The target is an HMA domain-containing protein from Tumebacillus.

Target sequence: MAIHKLFVKGMSHPGDCEKIGHALRQVFGIQEVTINYHDAEVTVSYDERAASLHDFQQAIDDCGFQATAE
Starting binder sequence: SSSSAEEALRNFRRQLRTLNRELSELRNMLNDPDAESISPEEFIEDKKFMKKQMKEIAKQVKIHIIELRESGDLDDAQLFEDFLEFLEEVIAQ

Here is the predicted structure of the unmutated complex.
Amino acid sequence: MAIHKLFVKGMSHPGDCEKIGHALRQVFGIQEVTINYHDAEVTVSYDERAASLHDFQQAIDDCGFQATAE
Amino acid sequence: SSSSAEEALRNFRRQLRTLNRELSELRNMLNDPDAESISPEEFIEDKKFMKKQMKEIAKQVKIHIIELRESGDLDDAQLFEDFLEFLEEVIAQ
Repeated sequence: MAIHKLFVKGMSHPGDCEKIGHALRQVFGIQEVTINYHDAEVTVSYDERAASLHDFQQAIDDCGFQATAE
Repeated sequence: SSSSAEEALRNFRRQLRTLNRELSELRNMLNDPDAESISPEEFIEDKKFMKKQMKEIAKQVKIHIIELRESGDLDDAQLFEDFLEFLEEVIAQ
């Protein structure tokens, strides 16, 4: 199990949080998604056998936002 | 090479993400008060189809594992074996 934080550019409305959350929850192996709107931060908890950080970045990119990981 | 194997694994994961999205959309249609276009029987058949698609992906992953082990790419083979273990746990549910 892994936990990573992503910073998401372009998250300007509460509806964006729902889009991003929905997209992330479609990634196979996802456990939990937490979104901090004020800090533009997303935290994912997931099964490392099923997903990598790249998969979450791609899911966010596919719904029109840009994610950077640290 | 490990770059090619990693790309193949990412493509399998993307296929599963697409299947998850499709199942989520079907569940939403089933729970919609105006969901006359989908019945519980149709949802069960679609879920069975999605499970069949996951089994097809598992077959393809197994072929990749054999090829990677035969070529000596054991680290890449382990990545696919870990993914297969998870996928088969999901299929068994």

All structures and effects described here come from computation on modelled interfaces; none has been measured by experiment.

## Candidate 1

Q: The starting design is the first incumbent. In the binder's helix 1, S24 makes only light contact with target Q26. In its helix 3, D82 packs against target R49, and F86 lies against target F28, G29, D47, R49 and A50. What happens to affinity for the target when S24->K/D82->F/F86->L is introduced into the binder?

A: Predicted affinity falls, and the incumbent stays. The model gives no reliable placement for the new side chains, so their contacts cannot be read. One likely factor is that D82->F removes a negative charge beside the positively charged R49, but the three changes are not separated.

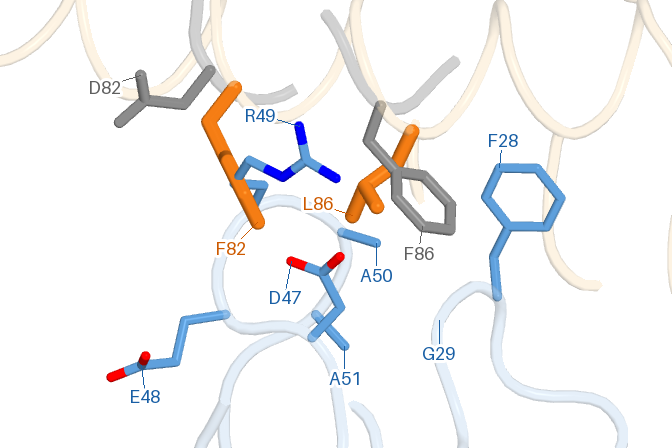
Binder changes D82->F and F86->L, laid onto the earlier design's pose near target F28, D47, R49 and A50, with old side chains gray, new ones orange and target residues blue. Only one of the repeated predictions is pictured each time, with dashes for its possible hydrogen bonds; the text follows the consensus of the predictions, so the two can differ.

## Candidate 2

Q: Binder R13, in helix 1, hydrogen-bonds through its side chain to the backbone of target R49 and A50, packs on A50, A51 and D55, and forms a salt bridge with D55. N20, also in helix 1, hydrogen-bonds to the backbone of target Q26. L87, in helix 3, rests on target F28. What does R13->Y/N20->D/L87->F do to binding?

A: It weakens predicted binding, and the incumbent stays. The new side chains again have no dependable modelled position. Tyrosine cannot replace arginine's positive charge next to D55, which may contribute, though the blame could be shared among all three changes.

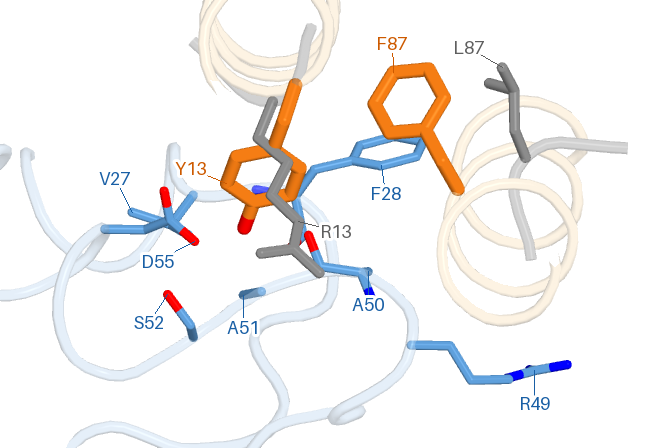
Binder changes R13->Y and L87->F, laid onto the earlier design's pose near target F28, R49, A50 and D55.

## Candidate 3

Q: Binder R21, in helix 1, packs on target Q26 and also hydrogen-bonds to it through the binder's own backbone. F86 and L87 still hold the helix 3 contacts already described. Tighter or looser binding after R21->E/F86->L/L87->V?

A: Looser, by prediction, so the incumbent stays. No trustworthy new contacts emerge. Both helix 3 changes swap in smaller nonpolar side chains, which may cover target F28 less fully. R21->E also reverses a charge, and the group does not show which change matters.

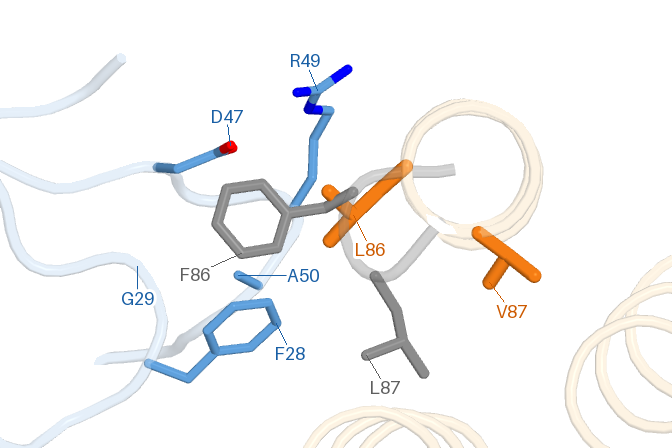
Binder changes F86->L and L87->V near target F28, G29, D47, R49 and A50.

## Candidate 4

Q: Binder L16, in helix 1, packs against target F28. It is the only residue altered here. What happens to affinity for the target when L16->M is introduced into the binder?

A: Predicted affinity rises by a large margin, and this candidate becomes the incumbent. M16 still packs on target F28, and the unchanged binder residue F83, in helix 3, now reaches F28 too. Methionine's longer, more flexible nonpolar side chain probably suits this aromatic surface.

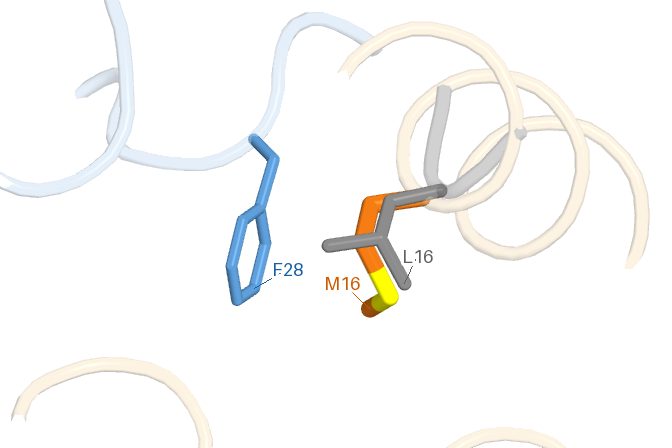
Binder change L16->M beside target F28.

## Candidate 5

Q: Binder R10, in helix 1, packs on target H54. R21 packs on target Q26, with a hydrogen bond from the binder's backbone. I65, in helix 2, has no steady contact with the target. What does R10->S/R21->I/I65->V do to binding?

A: It strengthens predicted binding, and the trio becomes the incumbent. I21 keeps its packing on target Q26 but not the backbone hydrogen bond, S10 no longer holds H54, and V65 remains out of contact. R13 also loses its salt bridge with target D55, while still packing on it. These contacts do not explain the gain, and no single change can claim it.

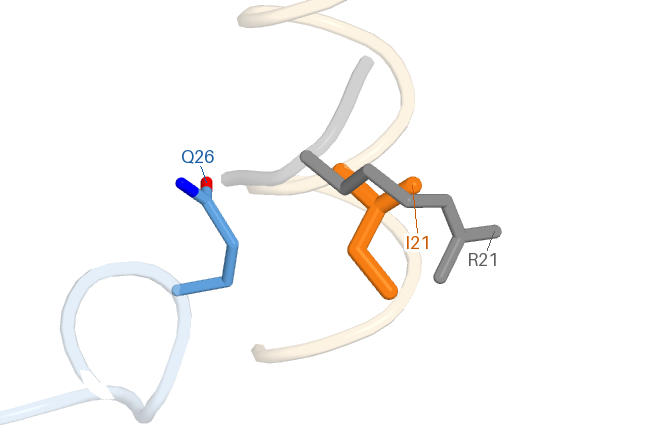
Binder change R21->I beside target Q26.

## Candidate 6

Q: Binder E89, in helix 3, forms a salt bridge with target R49. The replacement carries the same negative charge on a side chain one carbon shorter. Tighter or looser binding after E89->D?

A: Much looser, by prediction, and the incumbent stays. D89 makes only slight contact with target R49, and the salt bridge is gone. The shorter side chain probably falls short, so charge alone does not appear to be enough here.

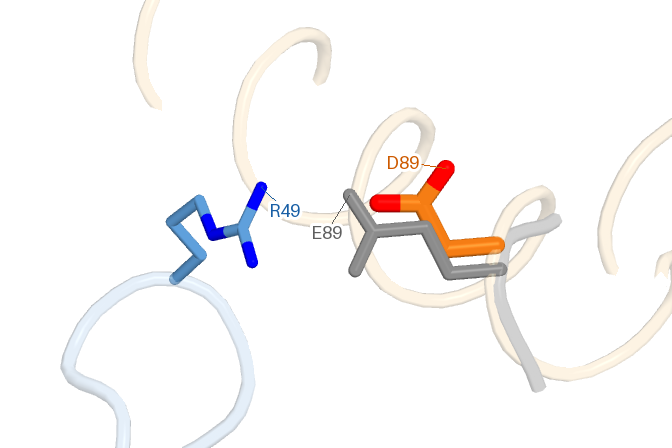
Binder change E89->D near target R49.

## Candidate 7

Q: In the incumbent, N20 hydrogen-bonds to the backbone of target Q26 and packs on that residue. F83 packs on target F28 and A50, and L87 packs on F28. What happens to affinity for the target when N20->Y/F83->E/L87->I is introduced into the binder?

A: Predicted affinity falls sharply, and the incumbent stays. The model does not settle on a position for the altered side chains. F83->E puts a charge where an aromatic ring had met nonpolar target surface, a plausible source of trouble, but the other two changes may add to it.

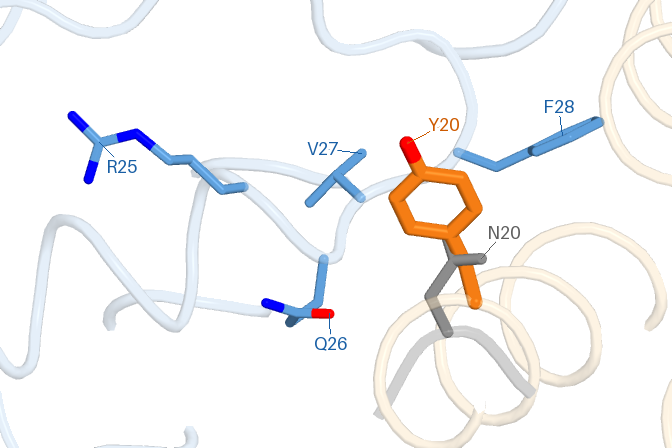
Binder change N20->Y, laid onto the earlier design's pose near target R25, Q26, V27 and F28.

## Candidate 8

Q: Binder E25, in helix 1, and K52 and I66, both in helix 2, have no steady contact with the target. The changes shorten an acid, reverse a charge and trim a nonpolar side chain. What does E25->D/K52->E/I66->A do to binding?

A: Nothing notable; predicted binding holds steady, and the incumbent stays. None of the three replacements gains a steady target contact. That distance from the interface probably accounts for the small effect.

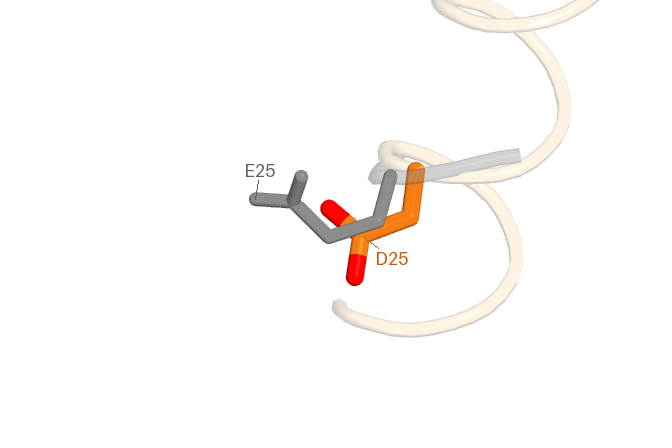
Binder change E25->D, with no target residue close enough to be drawn.

## Candidate 9

Q: Binder S10 has no steady target contact, M16 packs on target F28, and I21 packs on target Q26. Two of these changes restore residues from the starting design, while position 10 receives something new. Tighter or looser binding after S10->I/M16->L/I21->R?

A: Far looser, by prediction, and the incumbent stays. The new contacts cannot be read with confidence. Losing methionine's flexible reach toward F28 may be part of the cause, in keeping with the earlier gain from L16->M, but the trio does not isolate it.

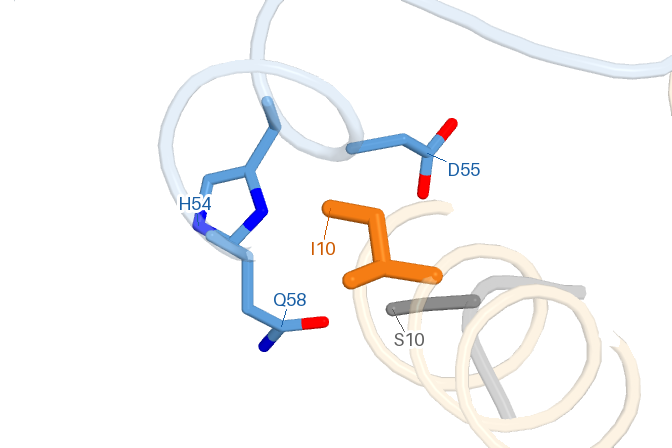
Binder change S10->I near target H54, D55 and Q58.

## Candidate 10

Q: N20->Y returns, this time alone. The incumbent's N20 hydrogen-bonds through its side chain to the backbone of target Q26 and packs on the same residue. What happens to affinity for the target when N20->Y is introduced into the binder?

A: Predicted affinity falls, and the incumbent stays. Y20 packs on target Q26 and also F28, but the hydrogen bond is lost, and binder R13 no longer packs on target D55. The extra aromatic contact apparently does not repay those losses.

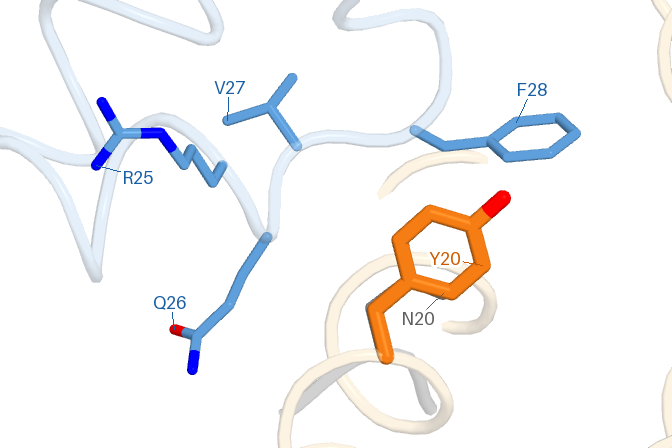
Binder change N20->Y near target R25, Q26, V27 and F28.

## Candidate 11

Q: Binder S4, in helix 1, has no steady target contact. F86 packs on target F28, G29, D47, R49 and A50, while V90, also in helix 3, packs on F28. What does S4->E/F86->A/V90->N do to binding?

A: It strengthens predicted binding, and the trio becomes the incumbent. A86 keeps contact with target F28, R49 and A50 but gives up G29 and D47; N90 still packs on F28, and E4 stays out of contact. A smaller residue at 86 may relieve crowding, but that is a guess, and the gain belongs to the group.

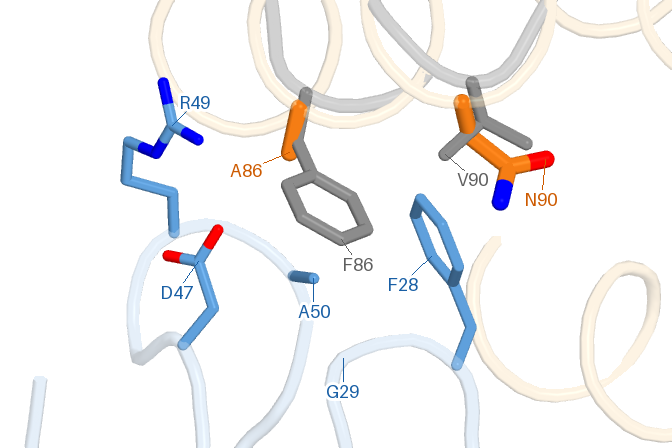
Binder changes F86->A and V90->N near target F28, G29, D47, R49 and A50.

## Candidate 12

Q: Binder E22, in helix 1, and A35, in a loop, have no steady target contact. E85, in helix 3, forms a salt bridge with target R49. Tighter or looser binding after E22->V/A35->P/E85->D?

A: Much looser, by prediction, and the incumbent stays. The altered residues have no firm modelled placement. Aspartate keeps the charge of E85 but is shorter, so it may hold target R49 less well; the proline or the valine could also be responsible.

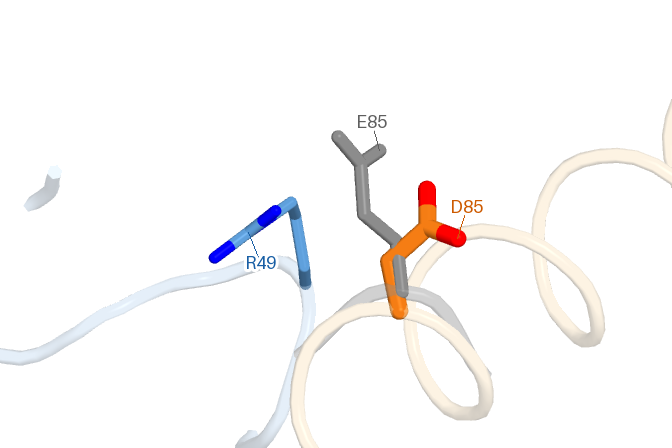
Binder change E85->D, laid onto the earlier design's pose near target R49.

## Candidate 13

Q: The incumbent's R13 hydrogen-bonds to the backbone of target A50 and packs on A51 and D55. N20 bonds to the backbone of target Q26 and packs there, and F83 packs on F28 and A50. What happens to affinity for the target when R13->D/N20->A/F83->Y is introduced into the binder?

A: Predicted affinity falls steeply, and the incumbent stays. No new contact can be assigned with confidence. R13->D sets a negative charge near the target's own negative D55, a likely source of repulsion, though the other changes may also cost something.

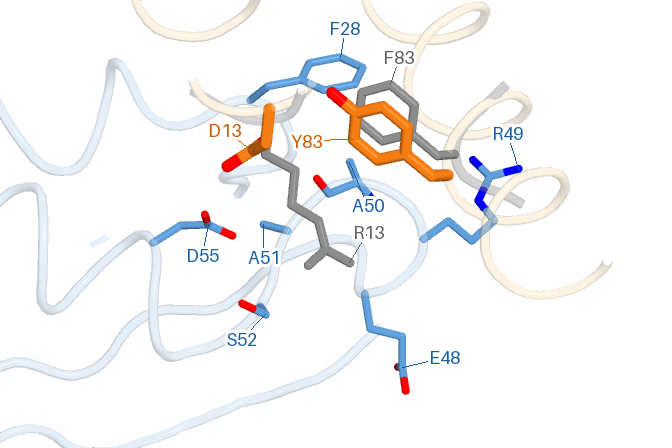
Binder changes R13->D and F83->Y, laid onto the earlier design's pose near target F28, R49, A50 and D55.

## Candidate 14

Q: Now R13 changes by itself. Its contacts are the hydrogen bond to the backbone of target A50 and the packing on A51 and D55. What does R13->A do to binding?

A: It greatly weakens predicted binding, and the incumbent stays. A13 has no reliable modelled pose, but alanine's small, uncharged side chain cannot make arginine's hydrogen bond. With nothing else altered, the loss traces to position 13.

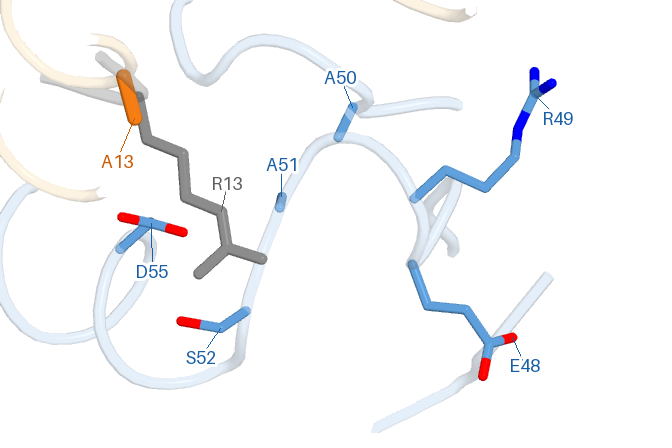
Binder change R13->A, laid onto the earlier design's pose near target R49, A50, A51 and D55.

## Candidate 15

Q: R13 has the same contacts as before. A86 packs on target F28, R49 and A50, and N90 packs on F28. Tighter or looser binding after R13->S/A86->E/N90->M?

A: Far looser, by prediction, and the incumbent stays. The new contacts remain unresolved. Serine is polar but much shorter than arginine and uncharged, so it probably cannot stand in for R13. What the helix 3 changes contribute is unclear.

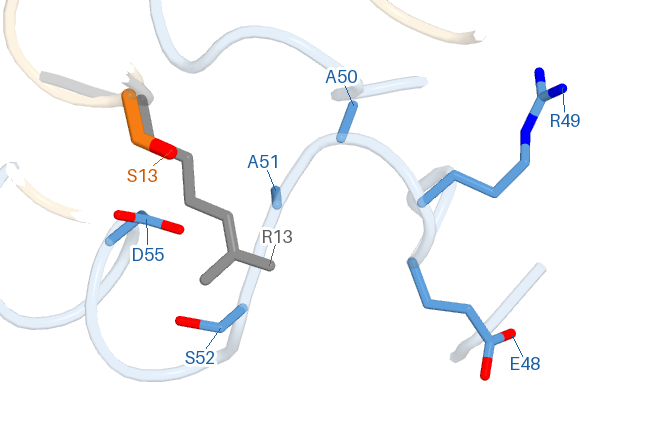
Binder change R13->S, laid onto the earlier design's pose near target R49, A50, A51 and D55.

## Candidate 16

Q: R13 still holds target A50, A51 and D55, F83 packs on F28 and A50, and N90 packs on F28. What happens to affinity for the target when R13->M/F83->W/N90->M is introduced into the binder?

A: Predicted affinity drops heavily, and the incumbent stays. The modelled positions are again too uncertain to interpret. Methionine has length but neither charge nor arginine's hydrogen-bonding ability, which may explain part of the loss; the two helix 3 changes cannot be ruled out.

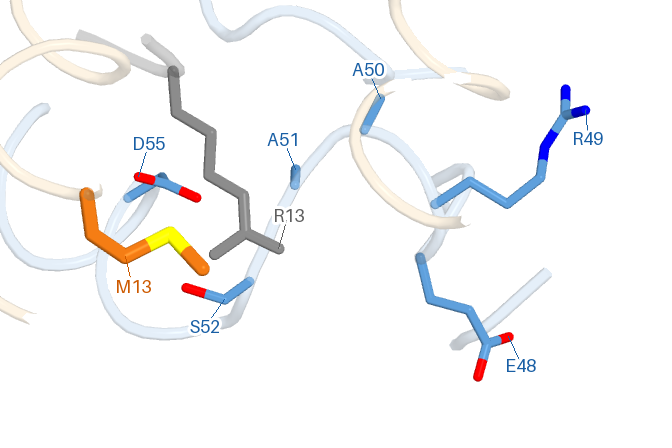
Binder change R13->M, laid onto the earlier design's pose near target R49, A50, A51 and D55.

## The overall best

The final incumbent is the candidate that introduced S4->E/F86->A/V90->N, which also carries L16->M and R10->S/R21->I/I65->V. Its predicted affinity is far better than the starting design's.

Final binder sequence: SSSEAEEALSNFRRQMRTLNIELSELRNMLNDPDAESISPEEFIEDKKFMKKQMKEIAKQVKIHVIELRESGDLDDAQLFEDFLEALEENIAQ

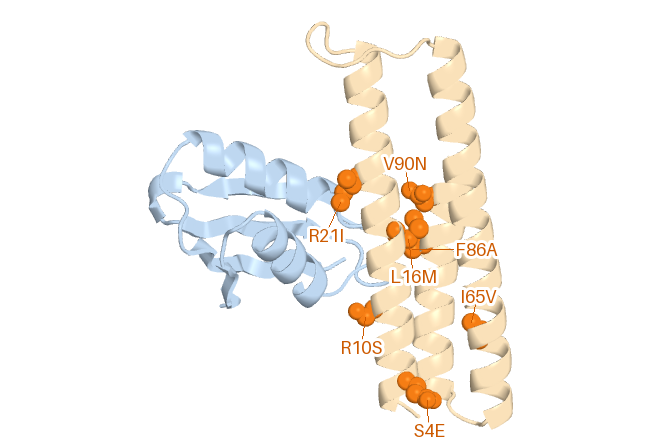
The whole final complex, with the target pale blue, the binder pale orange and the side chains that differ from the start shown as orange spheres.

## What this target wants from a binder

Q: Which binder positions carry the interface, and what do they need?

A: The predictions favor arginine at 13, facing target A50, A51 and D55. Alanine alone is costly there, and tyrosine, aspartate, serine and methionine all appear in losing groups. They favor asparagine at 20, where a side chain hydrogen bond meets the backbone of target Q26; tyrosine alone does worse.

Around target F28, they favor a flexible nonpolar side chain at 16, with methionine clearly ahead of leucine. F83 and L87 also pack there, and every group that altered either one lost, though neither was tested alone. Alanine at 86 and asparagine at 90 arrived in a winning group, so their separate value is unknown.

For target R49, they favor glutamate at 89, since the shorter aspartate fails alone. Keeping glutamate at 85 is sensible but less certain. R17, which packs on target Q26, V27 and A59 and forms a salt bridge with D62, was never varied, so its importance is untested.

Q: What is best avoided?

A: The predictions advise against removing arginine's charge and reach at 13, shortening the acid at 89, or trading the hydrogen bond at 20 for an aromatic ring. A charge in place of F83 also looks risky, on grouped evidence only. Changes far from the target, such as those at 25, 52 and 66, promise little either way.